Interviewer: A phenylalanine sits on a strand at this site, close in sequence to a pair of loop aspartates. It belongs to our target, a toxin from Leucobacter insecticola, or possibly one domain of it.

The target sequence: MSPELHPSARKHYRRDRLDDEAVRYAATHIFNSRPLDDEDDPRRWLMVGSDPAGRLLELVMLIFDDGYEIIIHAMKARPQFIEEL

The starting antibody Fv: VH: EVQLQESGPSLVKPSQTLSLTCSVTGDSVTSGNWSWIRKFPGNKLEYMGYINYNGRIYYHPSLKSRISITRDTSKNQYYLQLNSVTTEDTATYYCASTRLGVWGAGTTVTVSS VL: DIVLTQSPATLSVTPGDSVSLSCRASQSVELFLHWYQQKSHESPRLLIKYASMLVSGIPSRFSGSGSGTDFTLSINSVETEDFGMYFCQQGHRKPQTFGGGTKLEIK

Predicted starting complex, target first:
């Protein structure tokens, strides 16, 4: 099941030159992730992935127990955020 | 295309058990989250409970002592049992996948002597 | 239990008008607020999920906004097919609850 995009994920698109395709690509090319909370369903995850151009993106994804996934935040990854992973 | 259809009696006497069947087509009852919801006279909706893909069950606390939700994977159906009904259980009953946003057509059940 | 209060109870409009329907939660439901339409003799139809995600196949004149406790369903240029009942539903905390509905009717 591929992640859906919540409209809130698009708020930084103009600033960071992102589009839906870049964000969906990064969501399938994750190399670091960690949970942001202890909630059972859904869980909030911080993830770092790469877009087709090789830029690092930070994403926040809701992951439900039944495998449903929603991306609620996307932006160009910040160096200090990468260190936290 | 996912479709859900309720079936069962339209009239049940007080103190008896209400039993409804939801037939699912276009998806498996072992996939997703399968709910029962009822609408009372006056348009009030109540979420009754669900059975999840992995068999995990949730019941509304006010119904917990008398509700049962089960499934039969070979028939691709899931079921509602509501014991000890009263006239206050008169409602239109829906099966639904609220994650998919798909509801059955609804079946009206009247509890009356 | 989280109480969802919808207002107004009835909204009378002429086709072509733009309208907003309110749903307020008694405590935060974050983004886990959904909007349904139910016409007479039909089952509920999901319009907006997770506050602002338009469901595939729903006309773009429908939109949702809000988070936390205050949510709005907007219909831009109401069409004759839009008249009926509208319900909000929260899925943040069990038991899941519904609002009392807003009836959208022709003026």
């Amino acid at each position: 099941m591929s992640p859906e995009l919540h409209p809130s994920a698009r708020k930084h698109y103009r600033r960071d030159r992102l589009d839906d395709e870049a964000v969906r690509y990064a969501a399938t090319h994750i190399f670091n992730s960690r949970p942001l909370d202890d909630e059972d369903d859904p869980r909030r995850w911080l993830m770092v992935g790469s877009d087709p151009a090789g830029r690092l993106l930070e994403l926040v994804m809701l992951i439900f127990d039944d495998g449903y996934e929603i991306i609620i935040h996307a932006m160009k990854a910040r160096p200090q955020f990468i260190e936290e992973l | 295309e996912v479709q859900l259809q309720e079936s069962g009696p339209s009239l049940v006497k007080p103190s008896q058990t209400l039993s409804l069947t939801c037939s699912v087509t276009g998806d498996s009852v072992t996939s997703g989250n399968w709910s029962w919801i009822r609408k009372f006279p006056g348009n009030k909706l109540e979420y009754m409970g669900y059975i999840n893909y992995n068999g995990r069950i949730y019941y509304h606390p006010s119904l917990k002592s008398r509700i049962s939700i089960t499934r039969d994977t070979s028939k691709n159906q899931y079921y509602l049992q509501l014991n000890s009904v009263t006239t206050e259980d008169t409602a239109t009953y829906y099966c639904a996948s609220t994650r998919l946003g798909v509801w059955g057509a609804g079946t009206t059940v009247t509890v009356s002597s | 239990d989280i109480v969802l209060t919808q207002s107004p109870a009835t909204l009378s409009v002429t086709p072509g008008d733009s309208v907003s329907l309110s749903c307020r939660a008694s405590q935060s439901v974050e983004l886990f607020l959904h909007w349904y339409q139910q016409k007479s003799h039909e089952s509920p139809r999901l319009l907006i999920k997770y506050a602002s995600m338009l469901v595939s196949g729903i006309p773009s004149r429908f939109s949702g906004s809000g988070s936390g406790t205050d949510f709005t369903l907007s219909i831009n240029s109401v069409e004759t097919e839009d008249f009926g009942m509208y319900f909000c539903q929260q899925g943040h905390r069990k038991p899941q609850t519904f609002g009392g509905g807003t009836k959208l009717e022709i003026k």

How do they meet?

Designer: That phenylalanine is target F64, numbering sequentially along each chain. VL F32 and Y50 lie against it, while VH reaches the aspartates, target D65 and D66. All structures and binding changes here come from prediction, not laboratory measurement. Each candidate is compared with the template, the best design so far.

Interviewer: What does VL F32L, in CDR-L1, do?

Designer: It is predicted to be tolerated, scoring about level, so the template stays. Leucine keeps phenylalanine's contacts with target P42 and L62 but loses F64, while VH contacts rearrange around D65. A smaller hydrophobic side chain apparently suffices.

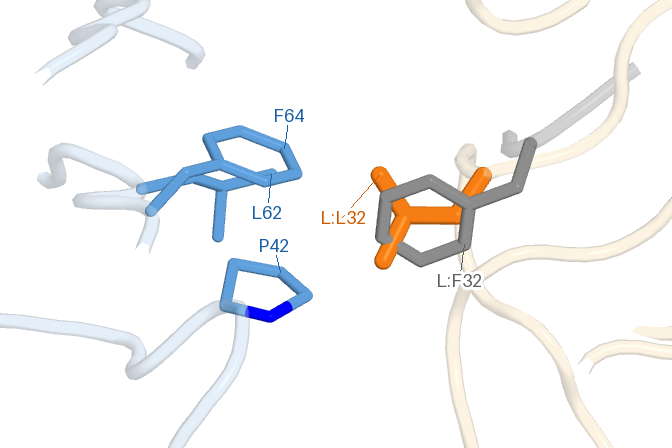
VL F32L beside target P42, L62 and F64, with the old side chain gray, the new one orange and target residues blue. Only one of the repeated predictions is pictured each time, with dashes for its possible hydrogen bonds; only those that persist from model to model count as bonds in the text.

Interviewer: And VH Y53I, in CDR-H2?

Designer: This candidate is a better predicted binder and becomes the template. Isoleucine gives up tyrosine's hydrogen bond to the target D65 backbone but still rests against D65 and D66. A compact side chain may fit this loop more easily.

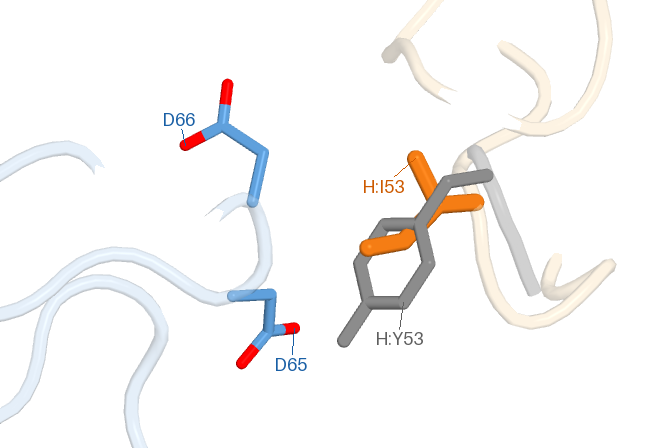
VH Y53I near target D65 and D66, with the old binder laid onto the new pose.

Interviewer: What about VH N54D + VL Y50K?

Designer: The pair scores far below the template, and the complex cannot be modelled reliably. In the template, VH N54 grazes target D65, while VL Y50, in CDR-L2, covers F64 and I70 and makes a backbone hydrogen bond with H6. Either acid beside acid or lysine on a hydrophobic patch could be responsible.

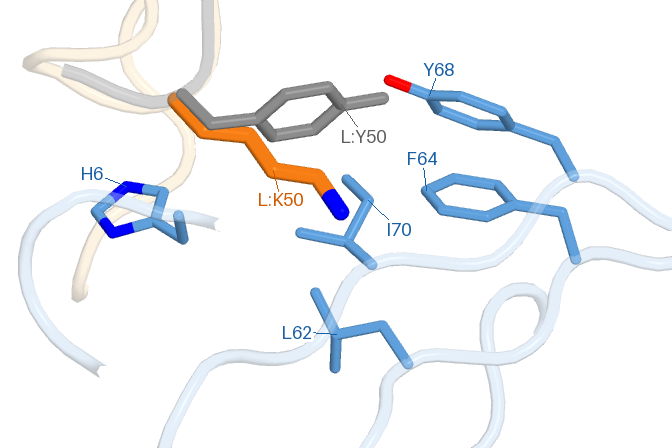
VL Y50K laid onto the earlier design's pose, near target H6, L62, F64, Y68 and I70.

Interviewer: How does VH R99Q + VL S52V fare?

Designer: It is a poorer predicted binder. VH R99, in CDR-H3, forms a salt bridge with target D66 and lies along F64 and Y68; glutamine retains only F64. In CDR-L2, valine trades serine's hydrogen bond to target H6 for contact with P7. Either loss could matter.

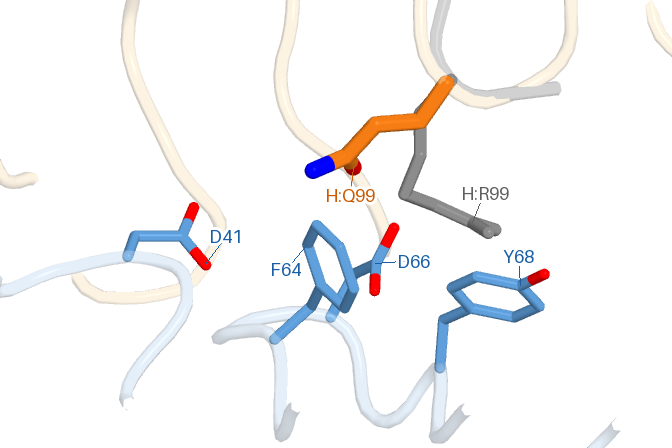
VH R99Q with target D41, F64, D66 and Y68.

Interviewer: And VH I53K + R99K?

Designer: That is predicted to be severely damaging, with no trustworthy placement of the antibody. Lysines might seem suited to target D65 and D66, but they replace both isoleucine's branched surface and arginine's flat, charged tip. Added positive charge is apparently not enough.

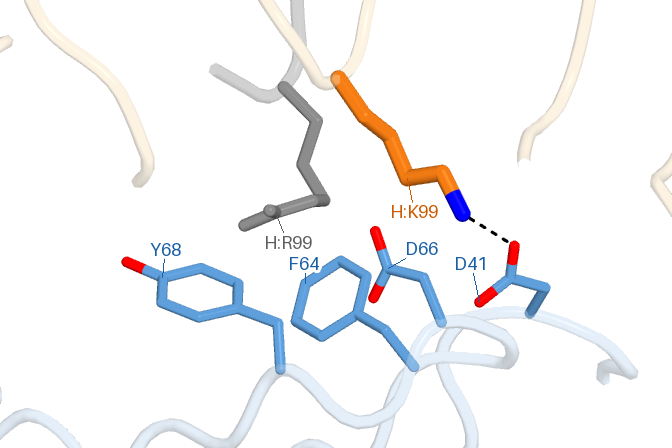
VH R99K with target D41, F64, D66 and Y68.

Interviewer: What comes of VL F32Y + Y50V?

Designer: It scores far below the template, again without a dependable model. The mutations add a hydroxyl near target P42 and L62 and remove the ring covering F64 and I70. Both could disturb hydrophobic packing, but their effects cannot be separated.

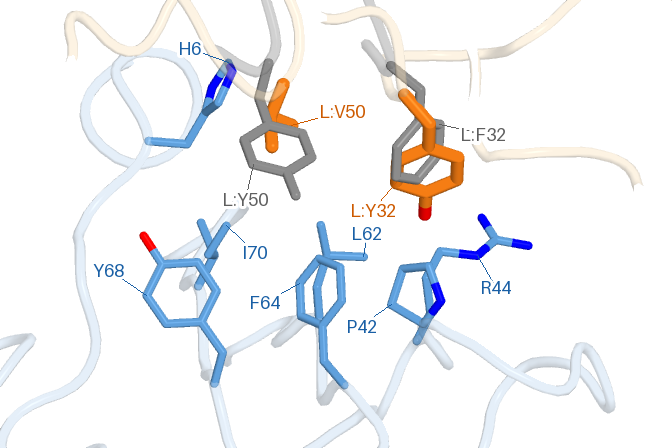
VL F32Y + Y50V with target H6, P42, R44, L62, F64, Y68 and I70.

Interviewer: What about VH G32V + N33R, in CDR-H1?

Designer: The pair is predicted to be advantageous and is carried forward. Valine meets target D66, where glycine had no stable contact. Arginine forms a salt bridge with target D41, which asparagine only brushed. Added surface and complementary charge may both help.

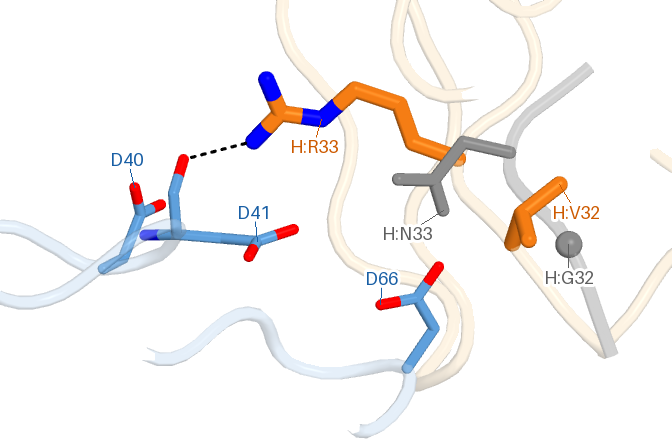
VH G32V + N33R with target D40, D41 and D66.

Interviewer: And VL G91S + H92K, in CDR-L3?

Designer: It scores above the template and replaces it. Neither original residue holds a steady contact, nor does the serine, and the lysine sits near target R44, a like charge. The contacts do not explain this gain.

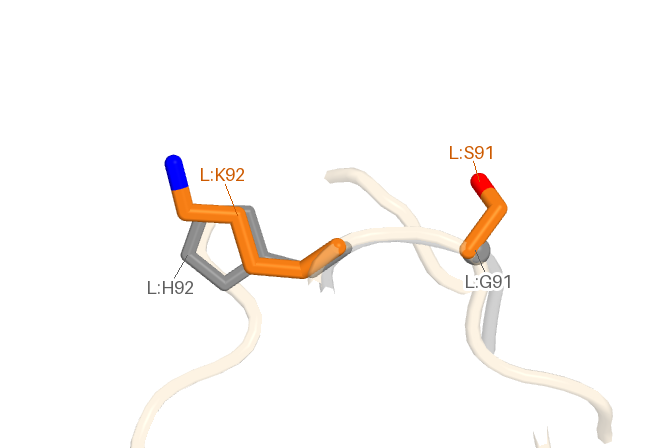
VL G91S + H92K, with no target residue close enough to draw.

Interviewer: Where does VH S31L + R99I land?

Designer: Far below the template. In CDR-H1, leucine only skims target D66, as serine does. Isoleucine at VH 99 keeps target Y68 but loses F64 and the D66 salt bridge. That looks the likelier cause, though the mutations come together.

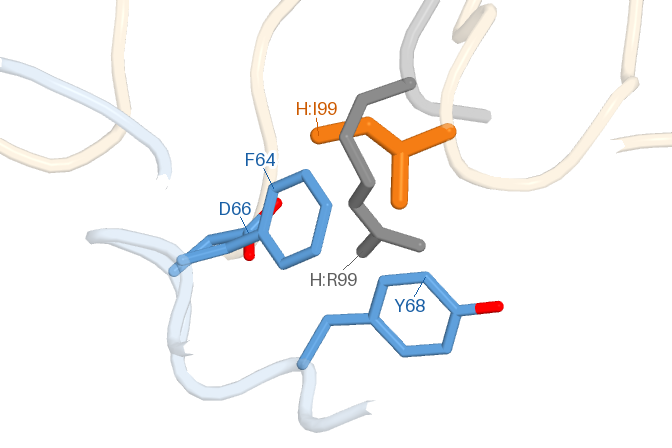
VH R99I with target F64, D66 and Y68.

Interviewer: And VH R99W alone?

Designer: This is a much poorer predicted binder. Tryptophan touches target F64 but loses Y68 and the D66 salt bridge. Taken with the other replacements, this suggests the position needs arginine's combination of reach, flat surface and charge.

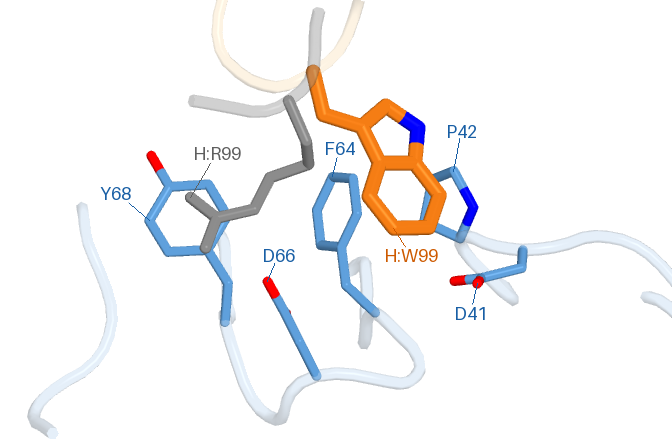
VH R99W with target D41, P42, F64, D66 and Y68.

Interviewer: What does VH N52P + VL S52D do?

Designer: It is predicted to be damaging. Proline loses asparagine's faint contacts with target D41 and D65, and may constrain CDR-H2. The VL aspartate hydrogen-bonds to target H6 and touches P7, both of which serine only grazes in this template. Those new contacts do not account for the decline.

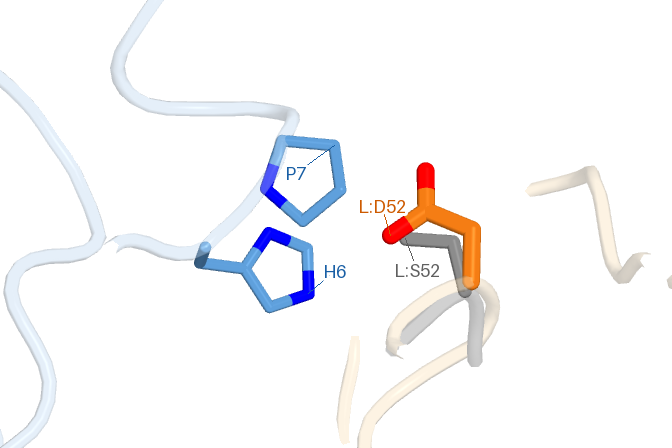
VL S52D with target H6 and P7.

Interviewer: How about VH N52D?

Designer: It is a better predicted binder and becomes the template. Aspartate sits near target D65, which would normally be repulsive. Elsewhere, though, VL K92 gains a salt bridge with target E39, so the benefit may be indirect.

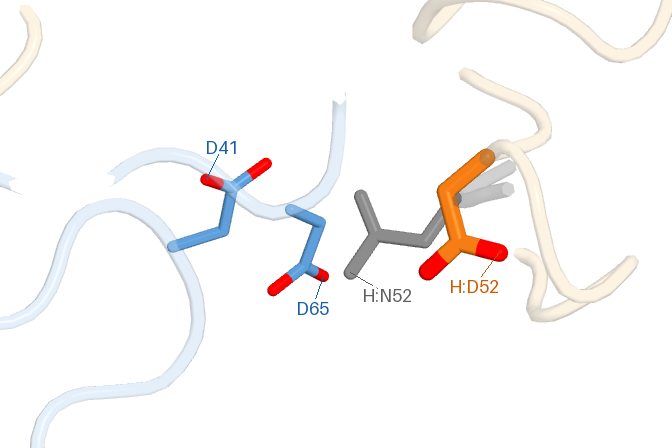
VH N52D with target D41 and D65.

Interviewer: And VL S52V by itself?

Designer: The candidate scores below the template. Serine hydrogen-bonds to target H6 here; valine cannot, and leans on P7 instead. VL M53 also loses target I70, and VL K92 loses E39. A small polar side chain seems to suit this spot.

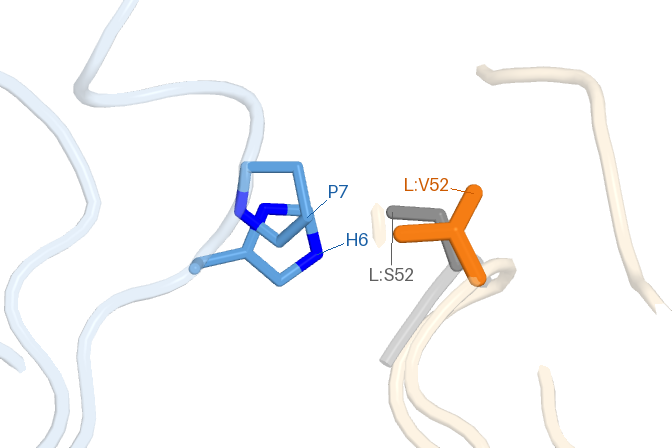
VL S52V with target H6 and P7.

Interviewer: What happens with VL F32W?

Designer: The mutation is predicted to be damaging. Tryptophan keeps target L62 but exchanges P42 for R44, and the salt bridges to target D41 and E39 disappear. Since leucine is tolerated in the starting design, excess bulk is a plausible cause.

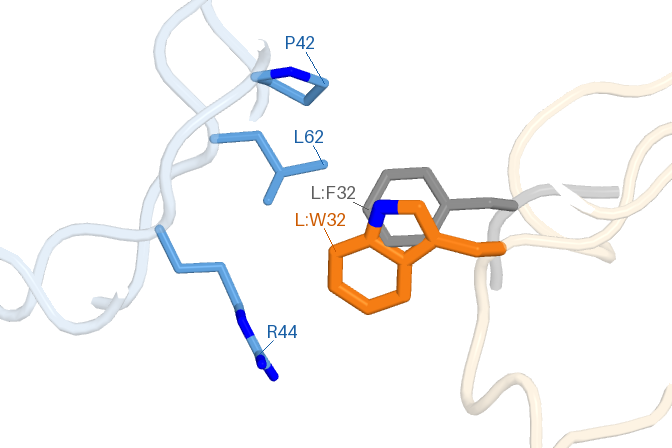
VL F32W with target P42, R44 and L62.

Interviewer: And VL Y50W + S52Y?

Designer: It is a far poorer predicted binder. Tryptophan keeps tyrosine's contacts and adds target L62, while the new tyrosine presses against H6 without serine's hydrogen bond. Links to target I72, Y68 and E39 are lost elsewhere, so the larger rings may together shift the fit.

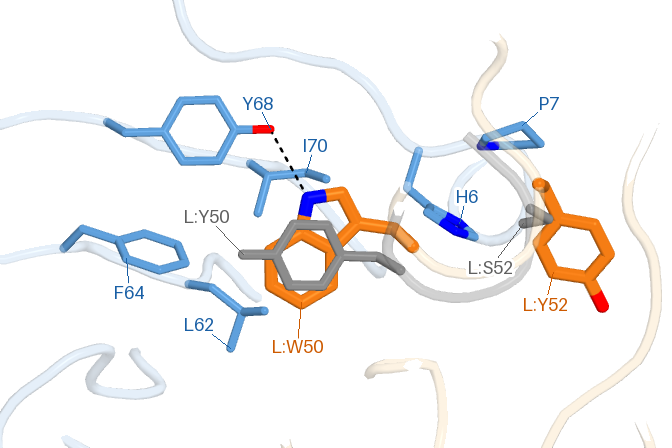
VL Y50W + S52Y with target H6, P7, L62, F64, Y68 and I70.

Interviewer: What about VH R33K?

Designer: It is predicted to be tolerated, scoring about the same, and the template keeps arginine. Lysine preserves the salt bridge with target D41, suggesting that either long, positive side chain serves.

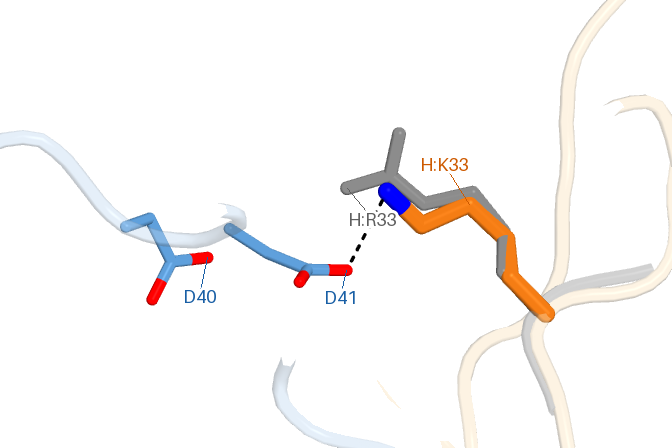
VH R33K with target D40 and D41.

Interviewer: Which design is best overall?

Designer: The one carrying VH G32V + N33R + N52D + Y53I and VL G91S + H92K. It is a far better predicted binder than the start, with a confidently modelled interface.

Its sequence: VH: EVQLQESGPSLVKPSQTLSLTCSVTGDSVTSVRWSWIRKFPGNKLEYMGYIDINGRIYYHPSLKSRISITRDTSKNQYYLQLNSVTTEDTATYYCASTRLGVWGAGTTVTVSS VL: DIVLTQSPATLSVTPGDSVSLSCRASQSVELFLHWYQQKSHESPRLLIKYASMLVSGIPSRFSGSGSGTDFTLSINSVETEDFGMYFCQQSKRKPQTFGGGTKLEIK

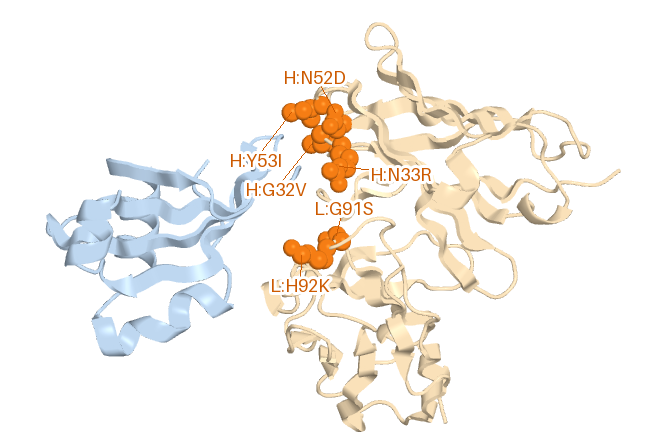
The final complex, target pale blue and binder pale orange, with side chains that differ from the start as orange spheres.

Interviewer: So what does this target want?

Designer: The predictions favor positive charges facing its acidic loops: arginine at VH 99 for target D66, arginine or lysine at VH 33 for D41, and possibly VL K92 for E39. Compact hydrophobic residues, VH I53 and perhaps V32, suit the D65 and D66 loop. Aspartate is favored at VH 52 despite the nearby like charge.

On the target's strands, they favor phenylalanine or leucine at VL 32 against L62, and serine at VL 52 for the neighboring loop's H6. VL Y50 stays over target F64 and I70, although it is never mutated alone. VL E30 and K49 pair with target R44 and E4, but their importance is untested.

The predictions argue against replacing VH R99, putting tryptophan at VL 32, or giving up VL S52's hydrogen bond for a hydrophobic contact.